The target is a DUF7674 family protein from Paenibacillus.

Target sequence: MIQKEQVMDMIIKACLSYKNRYSIYLKDNYEVGEERLLYVDITDFIDHMFERYQKRCIEELDKVFDCIEELHLNGDDYVKEWATIGFLEIFRTNYYERILSLMNLIFI

Starting binder sequence: MNKEKLRVFFKYAFLDLRLMLSSLKEKGIKNKELKKEIIEQIKIMRKLIKELEISKEEFEKLVKKLKKLIKEYEKEREKWKKSQ

Co-folded model of the target and the binder:
Amino acid sequence: MIQKEQVMDMIIKACLSYKNRYSIYLKDNYEVGEERLLYVDITDFIDHMFERYQKRCIEELDKVFDCIEELHLNGDDYVKEWATIGFLEIFRTNYYERILSLMNLIFI
Amino acid sequence: MNKEKLRVFFKYAFLDLRLMLSSLKEKGIKNKELKKEIIEQIKIMRKLIKELEISKEEFEKLVKKLKKLIKEYEKEREKWKKSQ
Repeated sequence: MIQKEQVMDMIIKACLSYKNRYSIYLKDNYEVGEERLLYVDITDFIDHMFERYQKRCIEELDKVFDCIEELHLNGDDYVKEWATIGFLEIFRTNYYERILSLMNLIFI
Repeated sequence: MNKEKLRVFFKYAFLDLRLMLSSLKEKGIKNKELKKEIIEQIKIMRKLIKELEISKEEFEKLVKKLKKLIKEYEKEREKWKKSQ
């Protein structure tokens, strides 16, 4: 089963463009050996995803959604809950609130 | 029409619906009508992902339907959480 410590490596594999930003995020927000707070960390990644979506650099987002599905299917209890309550609910809040802006990006 | 952005939206909606359905089943939530509506919407999303064509008016209707299902799901999840 996929464990908490493997999650961000899998996300980086799906969304390589986040790798450098993630390294900076970790340096700014954690000390060596400190426990990761994935429910906090995901906000920075979701911000990155929306930046990619707005800039039409969106090829990786498809792979990210496949990764989230794999985390839900093959994760332990923590990882399964993180995929639904953590990722999808936070992404949903950011995404549906801005749907009019997204319509302009799709239909223009 | 930007088909790449449309695919991302459709794929996200498809995933979101499937995980909501999985959650309802795992938690033993009995709302059969909500599950049925989610299943039907999942079938619609699969077709939309394959075709990647939608009018602006149909897209607006889709978003409204998804928001309605999400609201109903959130109500069921909150009821489940309180019963724990």

All structures and outcomes here are computed, and none has been confirmed by experiment.

## Candidate 1

What does L15I + R18Q + V63P do to the starting binder, whose Leu15 packs against target Phe65, Ile68 and Glu69, Arg18 pairs with Glu69, and Val63 touches Ile99? The candidate is predicted to bind far worse, with no reliable placement. Proline may disrupt the third helix, but the three effects cannot be separated.

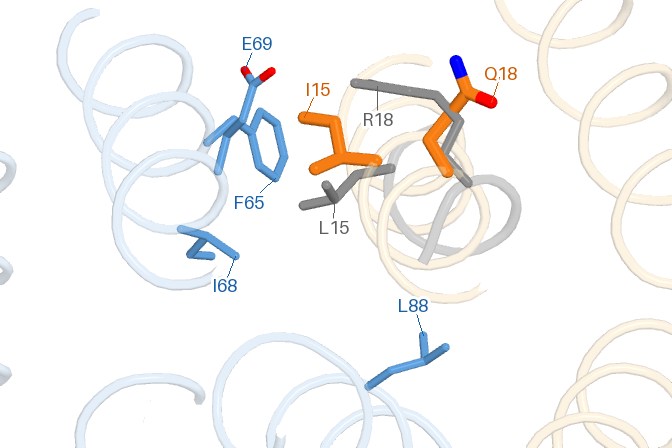
L15I and R18Q near target Phe65, Ile68, Glu69 and Leu88, with old side chains gray, new ones orange and target residues blue. Throughout, dashed lines are the polar contacts of just the one model drawn; the text follows the consensus of the predictions, so the two can differ.

## Candidate 2

Binder Lys5 hydrogen-bonds to target Tyr53 near Arg56, Phe59 contacts Met103, Ile106 and Phe107, and Ile70 meets Arg92 and Tyr96. How does K5R + F59R + I70M fare? It underperforms in silico, and its position is uncertain. Placing a charge at 59 among nonpolar groups is one possible cause.

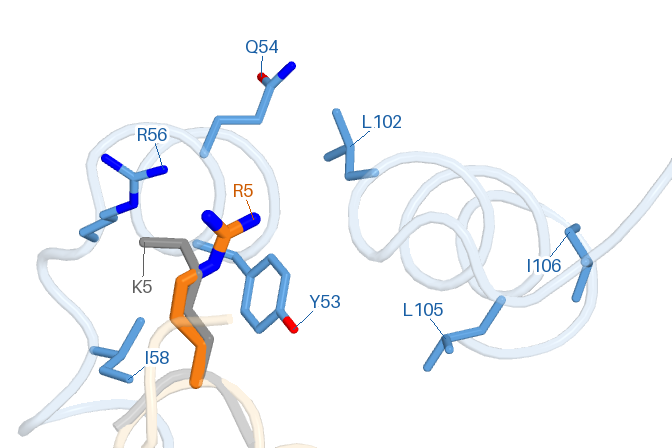
K5R near target Tyr53, Arg56 and Ile58.

## Candidate 3

What about N2D, where the binder's loop residue Asn2 makes a backbone hydrogen bond to target Ile106? It is predicted to bind better and becomes the parent sequence. Asp2 keeps that bond and adds a salt bridge to target Arg56, which probably explains the gain.

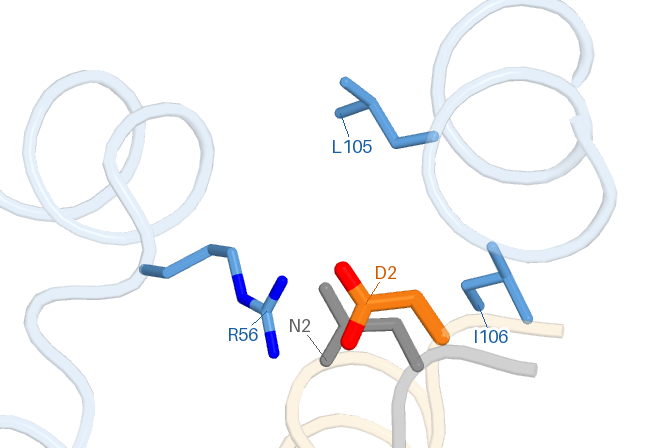
N2D with target Arg56, Leu105 and Ile106.

## Candidate 4

Binder Glu60 rests against target Met103. Does E60R matter? Predicted binding is essentially unchanged, so the parent sequence stays. Arg60 makes the same contact, suggesting that the sign of the charge matters little here.

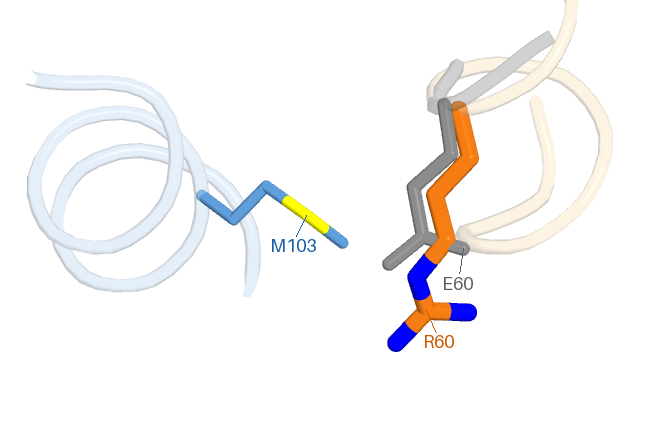
E60R beside target Met103.

## Candidate 5

Lys81, late in the binder's third helix, has no lasting contact with the target. What does K81Y do? It outperforms the parent sequence by a wide margin in silico and is carried forward. Tyr81 packs against target Ile85, likely extending the interface with a broad ring.

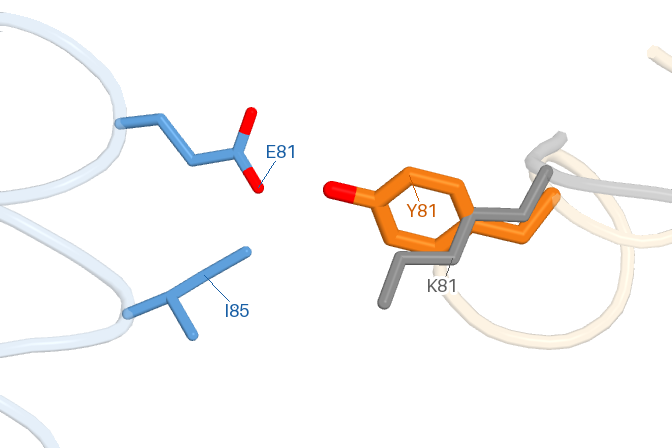
K81Y with target Glu81 and Ile85.

## Candidate 6

Binder Tyr12 sits among target Phe65, Leu88, Phe91, Arg92 and Tyr95, hydrogen-bonding to the Leu88 backbone; Val63 touches Tyr96 and Ile99, and Tyr81 touches Ile85. What follows from Y12F + V63W + Y81N? The candidate is predicted to bind worse. Trp63 keeps the same partners, but Phe12 lacks the hydrogen bond and Asn81 loses Ile85. Either loss could contribute.

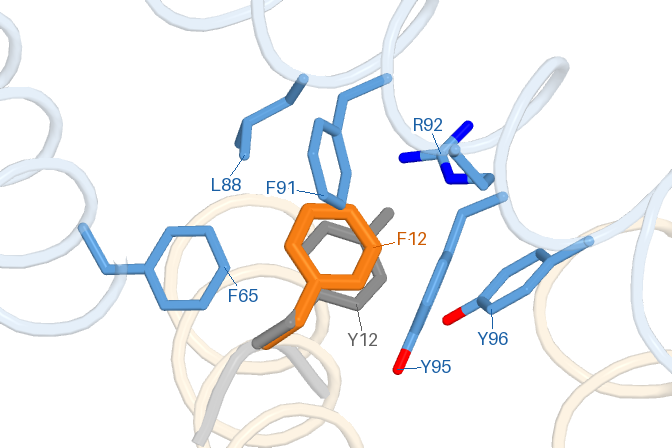
Y12F among target Phe65, Leu88, Phe91, Arg92, Tyr95 and Tyr96.

## Candidate 7

How does F9Y + R18Y + S22E perform, given that binder Phe9 contacts target Tyr95, Tyr96 and Leu102, Arg18 pairs with Glu69, and Ser22 hydrogen-bonds to His72? It underperforms badly in silico, without a dependable bound arrangement. Tyrosine cannot replace the salt bridge at 18, though the other mutations may also cost something.

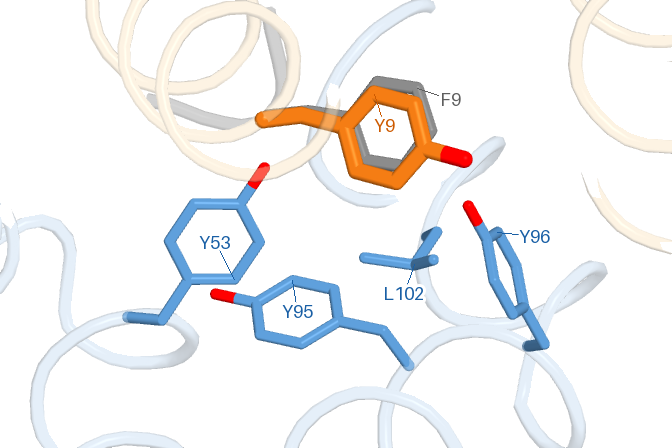
F9Y near target Tyr53, Tyr95, Tyr96 and Leu102.

## Candidate 8

Binder Ala13 has no consistent target partner. What does A13E change? Predicted binding stays about level, and the mutation is not kept. Glu13 hydrogen-bonds to target Tyr96, but binder Asp2 loses its backbone bond to Ile106 and Phe9 changes partners, so gains and losses may cancel.

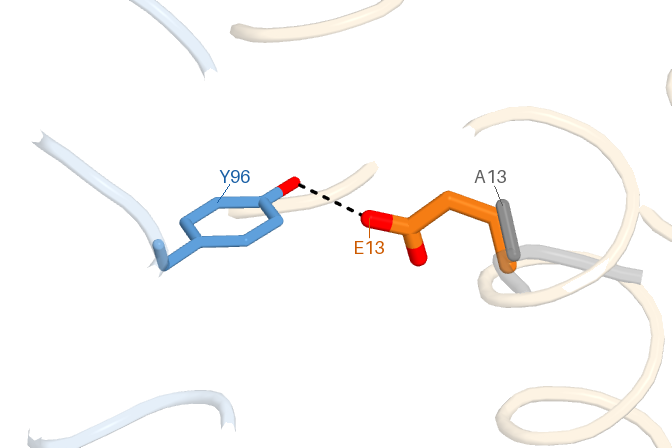
A13E beside target Tyr96.

## Candidate 9

Binder Leu66 packs against target Tyr96. What is the effect of L66R? The candidate is predicted to bind much worse. Arg66 hydrogen-bonds to Tyr96 but lies near the positive target Arg92, and binder Asp2 and Lys5 lose backbone contacts with the target. Repulsion and these rearrangements may be costly in this setting.

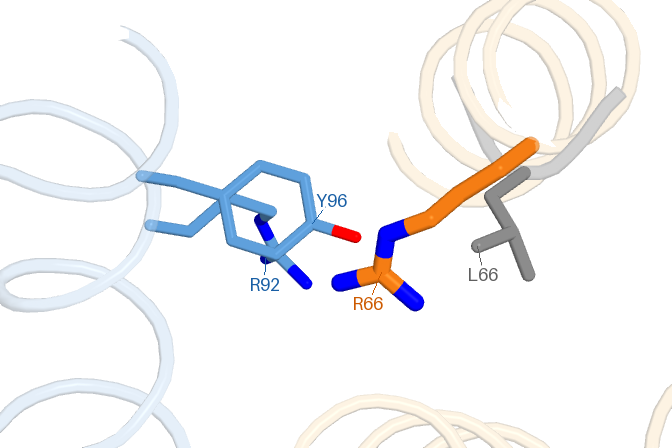
L66R with target Arg92 and Tyr96.

## Candidate 10

Binder Tyr12 and Leu15 both contact target Phe65 and Leu88, while Arg77 pairs with Glu89. What happens with Y12N + L15I + R77G? It underperforms severely in silico, and no trustworthy complex emerges. Removing a large ring and a salt bridge while reshaping position 15 offers several possible explanations.

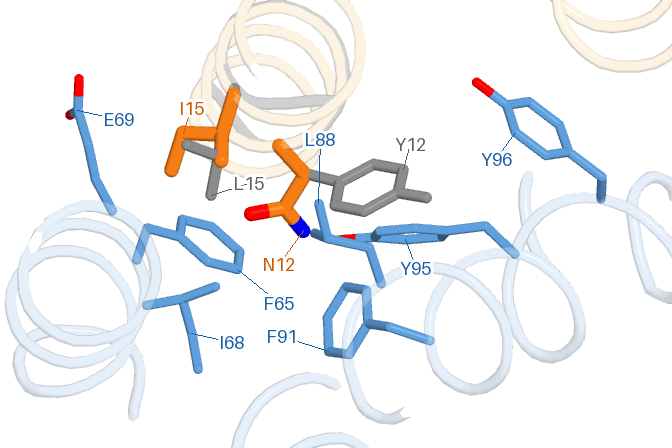
Y12N and L15I, laid onto the parent sequence's pose, near target Phe65, Leu88 and Phe91.

## Candidate 11

Binder Glu4 touches target Ile58, Arg7 pairs with Asp62, and Leu66 contacts Tyr96. How does E4L + R7V + L66R compare? It is predicted to bind better, and all three mutations enter the parent sequence.

The binder shifts: Leu4 packs against target Tyr53, Arg56 and Ile58, and Val7 trades the salt bridge for contact with Ile58. Arg66 again bonds to Tyr96 near Arg92. Since L66R alone was unfavorable, the nonpolar pair at 4 and 7 probably supplies the gain, perhaps also accommodating Arg66 through the shift.

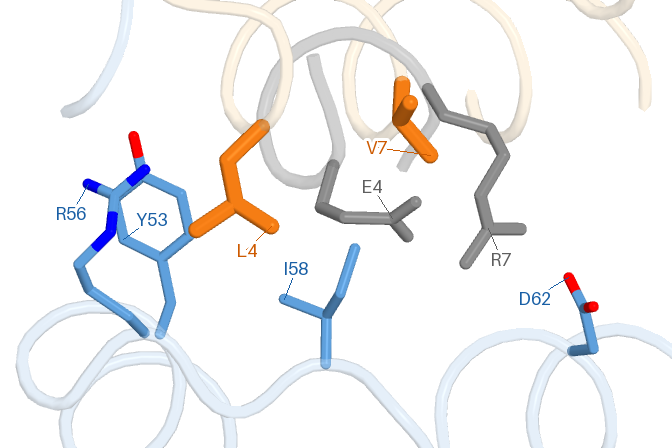
E4L and R7V with target Tyr53, Arg56, Ile58 and Asp62.

## Candidate 12

Binder Asp2 pairs with target Arg56, Tyr12 now hydrogen-bonds to both Leu88 and Arg92, and Phe59 contacts Leu100, Met103 and Leu105. What does D2L + Y12F + F59V yield? It greatly underperforms the parent sequence in silico. Leu2 meets Met103 but gives up the salt bridge, Phe12 loses both hydrogen bonds, and Val59 only grazes Met103. No single loss can be blamed.

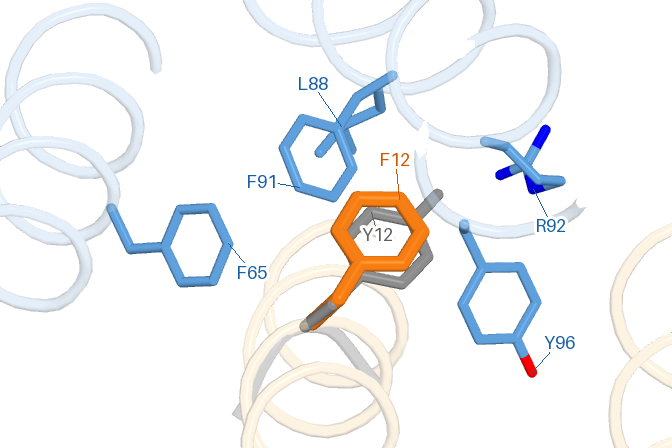
Y12F among target Phe65, Leu88, Phe91, Arg92 and Tyr96.

## Candidate 13

What comes of L15M, with binder Leu15 nestled against target Phe65, Ile68, Glu69 and Leu88? This candidate is predicted to bind far worse. Met15 loses Ile68, and a few contacts elsewhere disappear. The site seems to suit leucine's particular shape, consistent with both candidates containing L15I, although those carried other mutations.

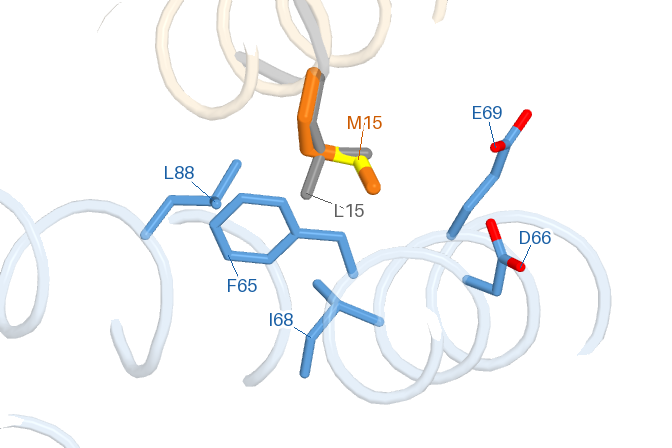
L15M near target Phe65, Ile68, Glu69 and Leu88.

## Candidate 14

Binder Val63 now contacts target Leu100. Does V63L make a difference? The two perform about equally in silico, and valine stays. Leu63 touches the same residue, so the extra carbon apparently adds little.

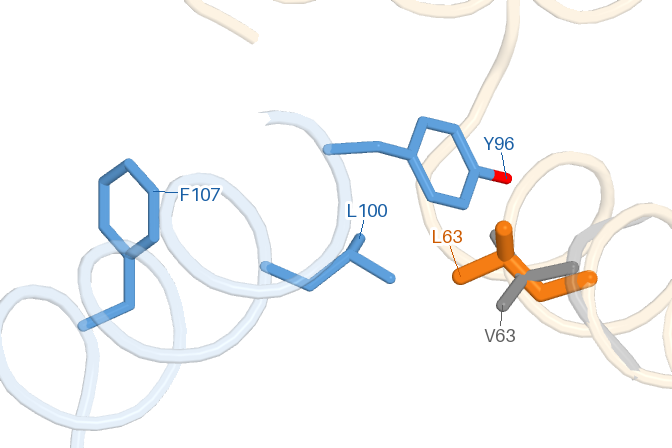
V63L near target Tyr96, Leu100 and Phe107.

## Candidate 15

Binder Leu19 packs against target Glu69, His72, Thr84 and Leu88. How does L19K fare? Predicted binding is much worse, and the binder cannot be placed with confidence. Despite the nearby glutamate, lysine probably pays too much for burying its charge.

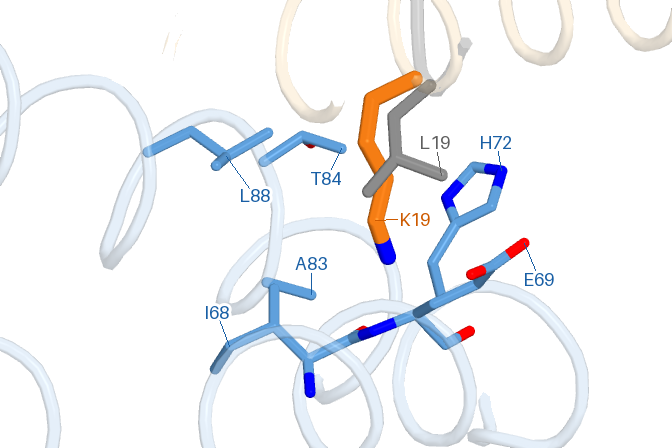
L19K, laid onto the parent sequence's pose, near target Glu69, His72, Thr84 and Leu88.

## Candidate 16

What results from R18E, where binder Arg18 forms a salt bridge with target Glu69? It underperforms sharply in silico. Glu18 faces another negative charge, likely turning attraction into repulsion. The earlier glutamine and tyrosine substitutions also removed the positive charge, though neither was tested alone.

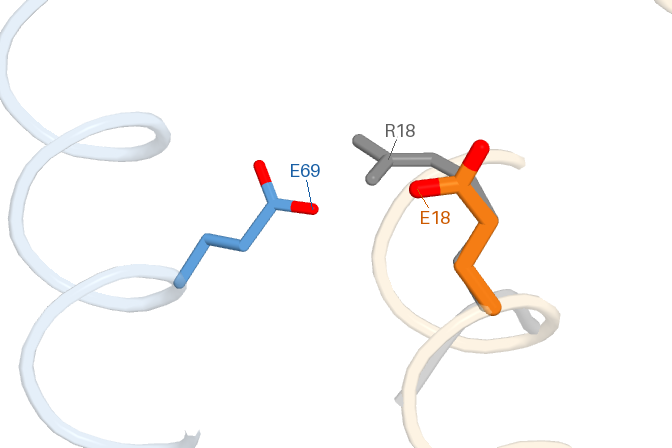
R18E beside target Glu69.

## Candidate 17

Binder Asp16 pairs with target Arg92. What does D16M do? The candidate is predicted to bind far worse. Met16 only brushes target Leu88, and binder Ile70 loses contact with Arg92. The aspartate probably helps hold that arginine in place.

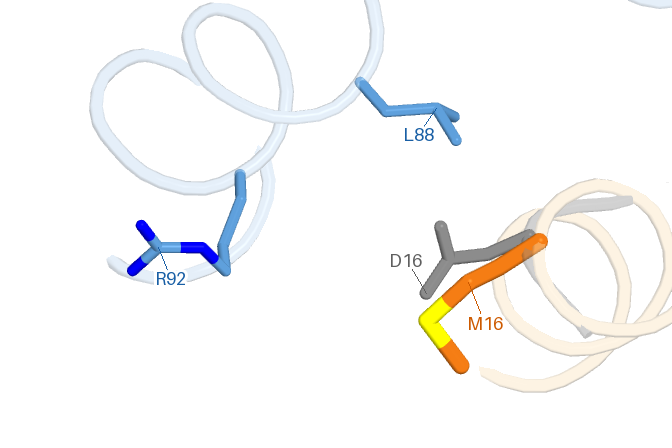
D16M with target Leu88 and Arg92.

## What the predictions favor

The best design is candidate 11, which carries N2D + E4L + R7V + L66R + K81Y and is predicted to bind far better than the starting binder.

Final binder sequence: MDKLKLVVFFKYAFLDLRLMLSSLKEKGIKNKELKKEIIEQIKIMRKLIKELEISKEEFEKLVKKRKKLIKEYEKEREKWYKSQ

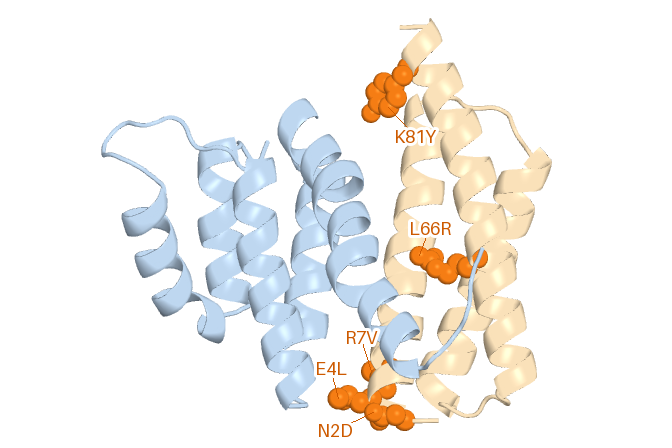
The final complex, with the target pale blue, the binder pale orange and side chains that differ from the start as orange spheres.

The predictions favor a nonpolar core on the binder's first helix, with Leu15 and Leu19 covering the surface around target Phe65, Ile68 and Leu88. Tyr12 adds a ring and hydrogen bonds, while Phe9 and Phe59 cover the region around target Leu100; these three were changed only in combinations, so their evidence is weaker.

Around the core, the models prefer complementary charges: binder Asp2 for target Arg56, Asp16 for Arg92, and Arg18 for Glu69. They also favor tyrosine at binder position 81 against target Ile85, and probably nonpolar side chains at 4 and 7 against Ile58. Binder positions 13, 60 and 63 each tolerate a single substitution without clear benefit.

The changes to avoid, by these predictions, are reshaping binder Leu15, putting lysine at 19 and breaking the salt bridges at 16 and 18. Arg66 appears in the best design but is unfavorable when added alone, so it should not be copied in isolation.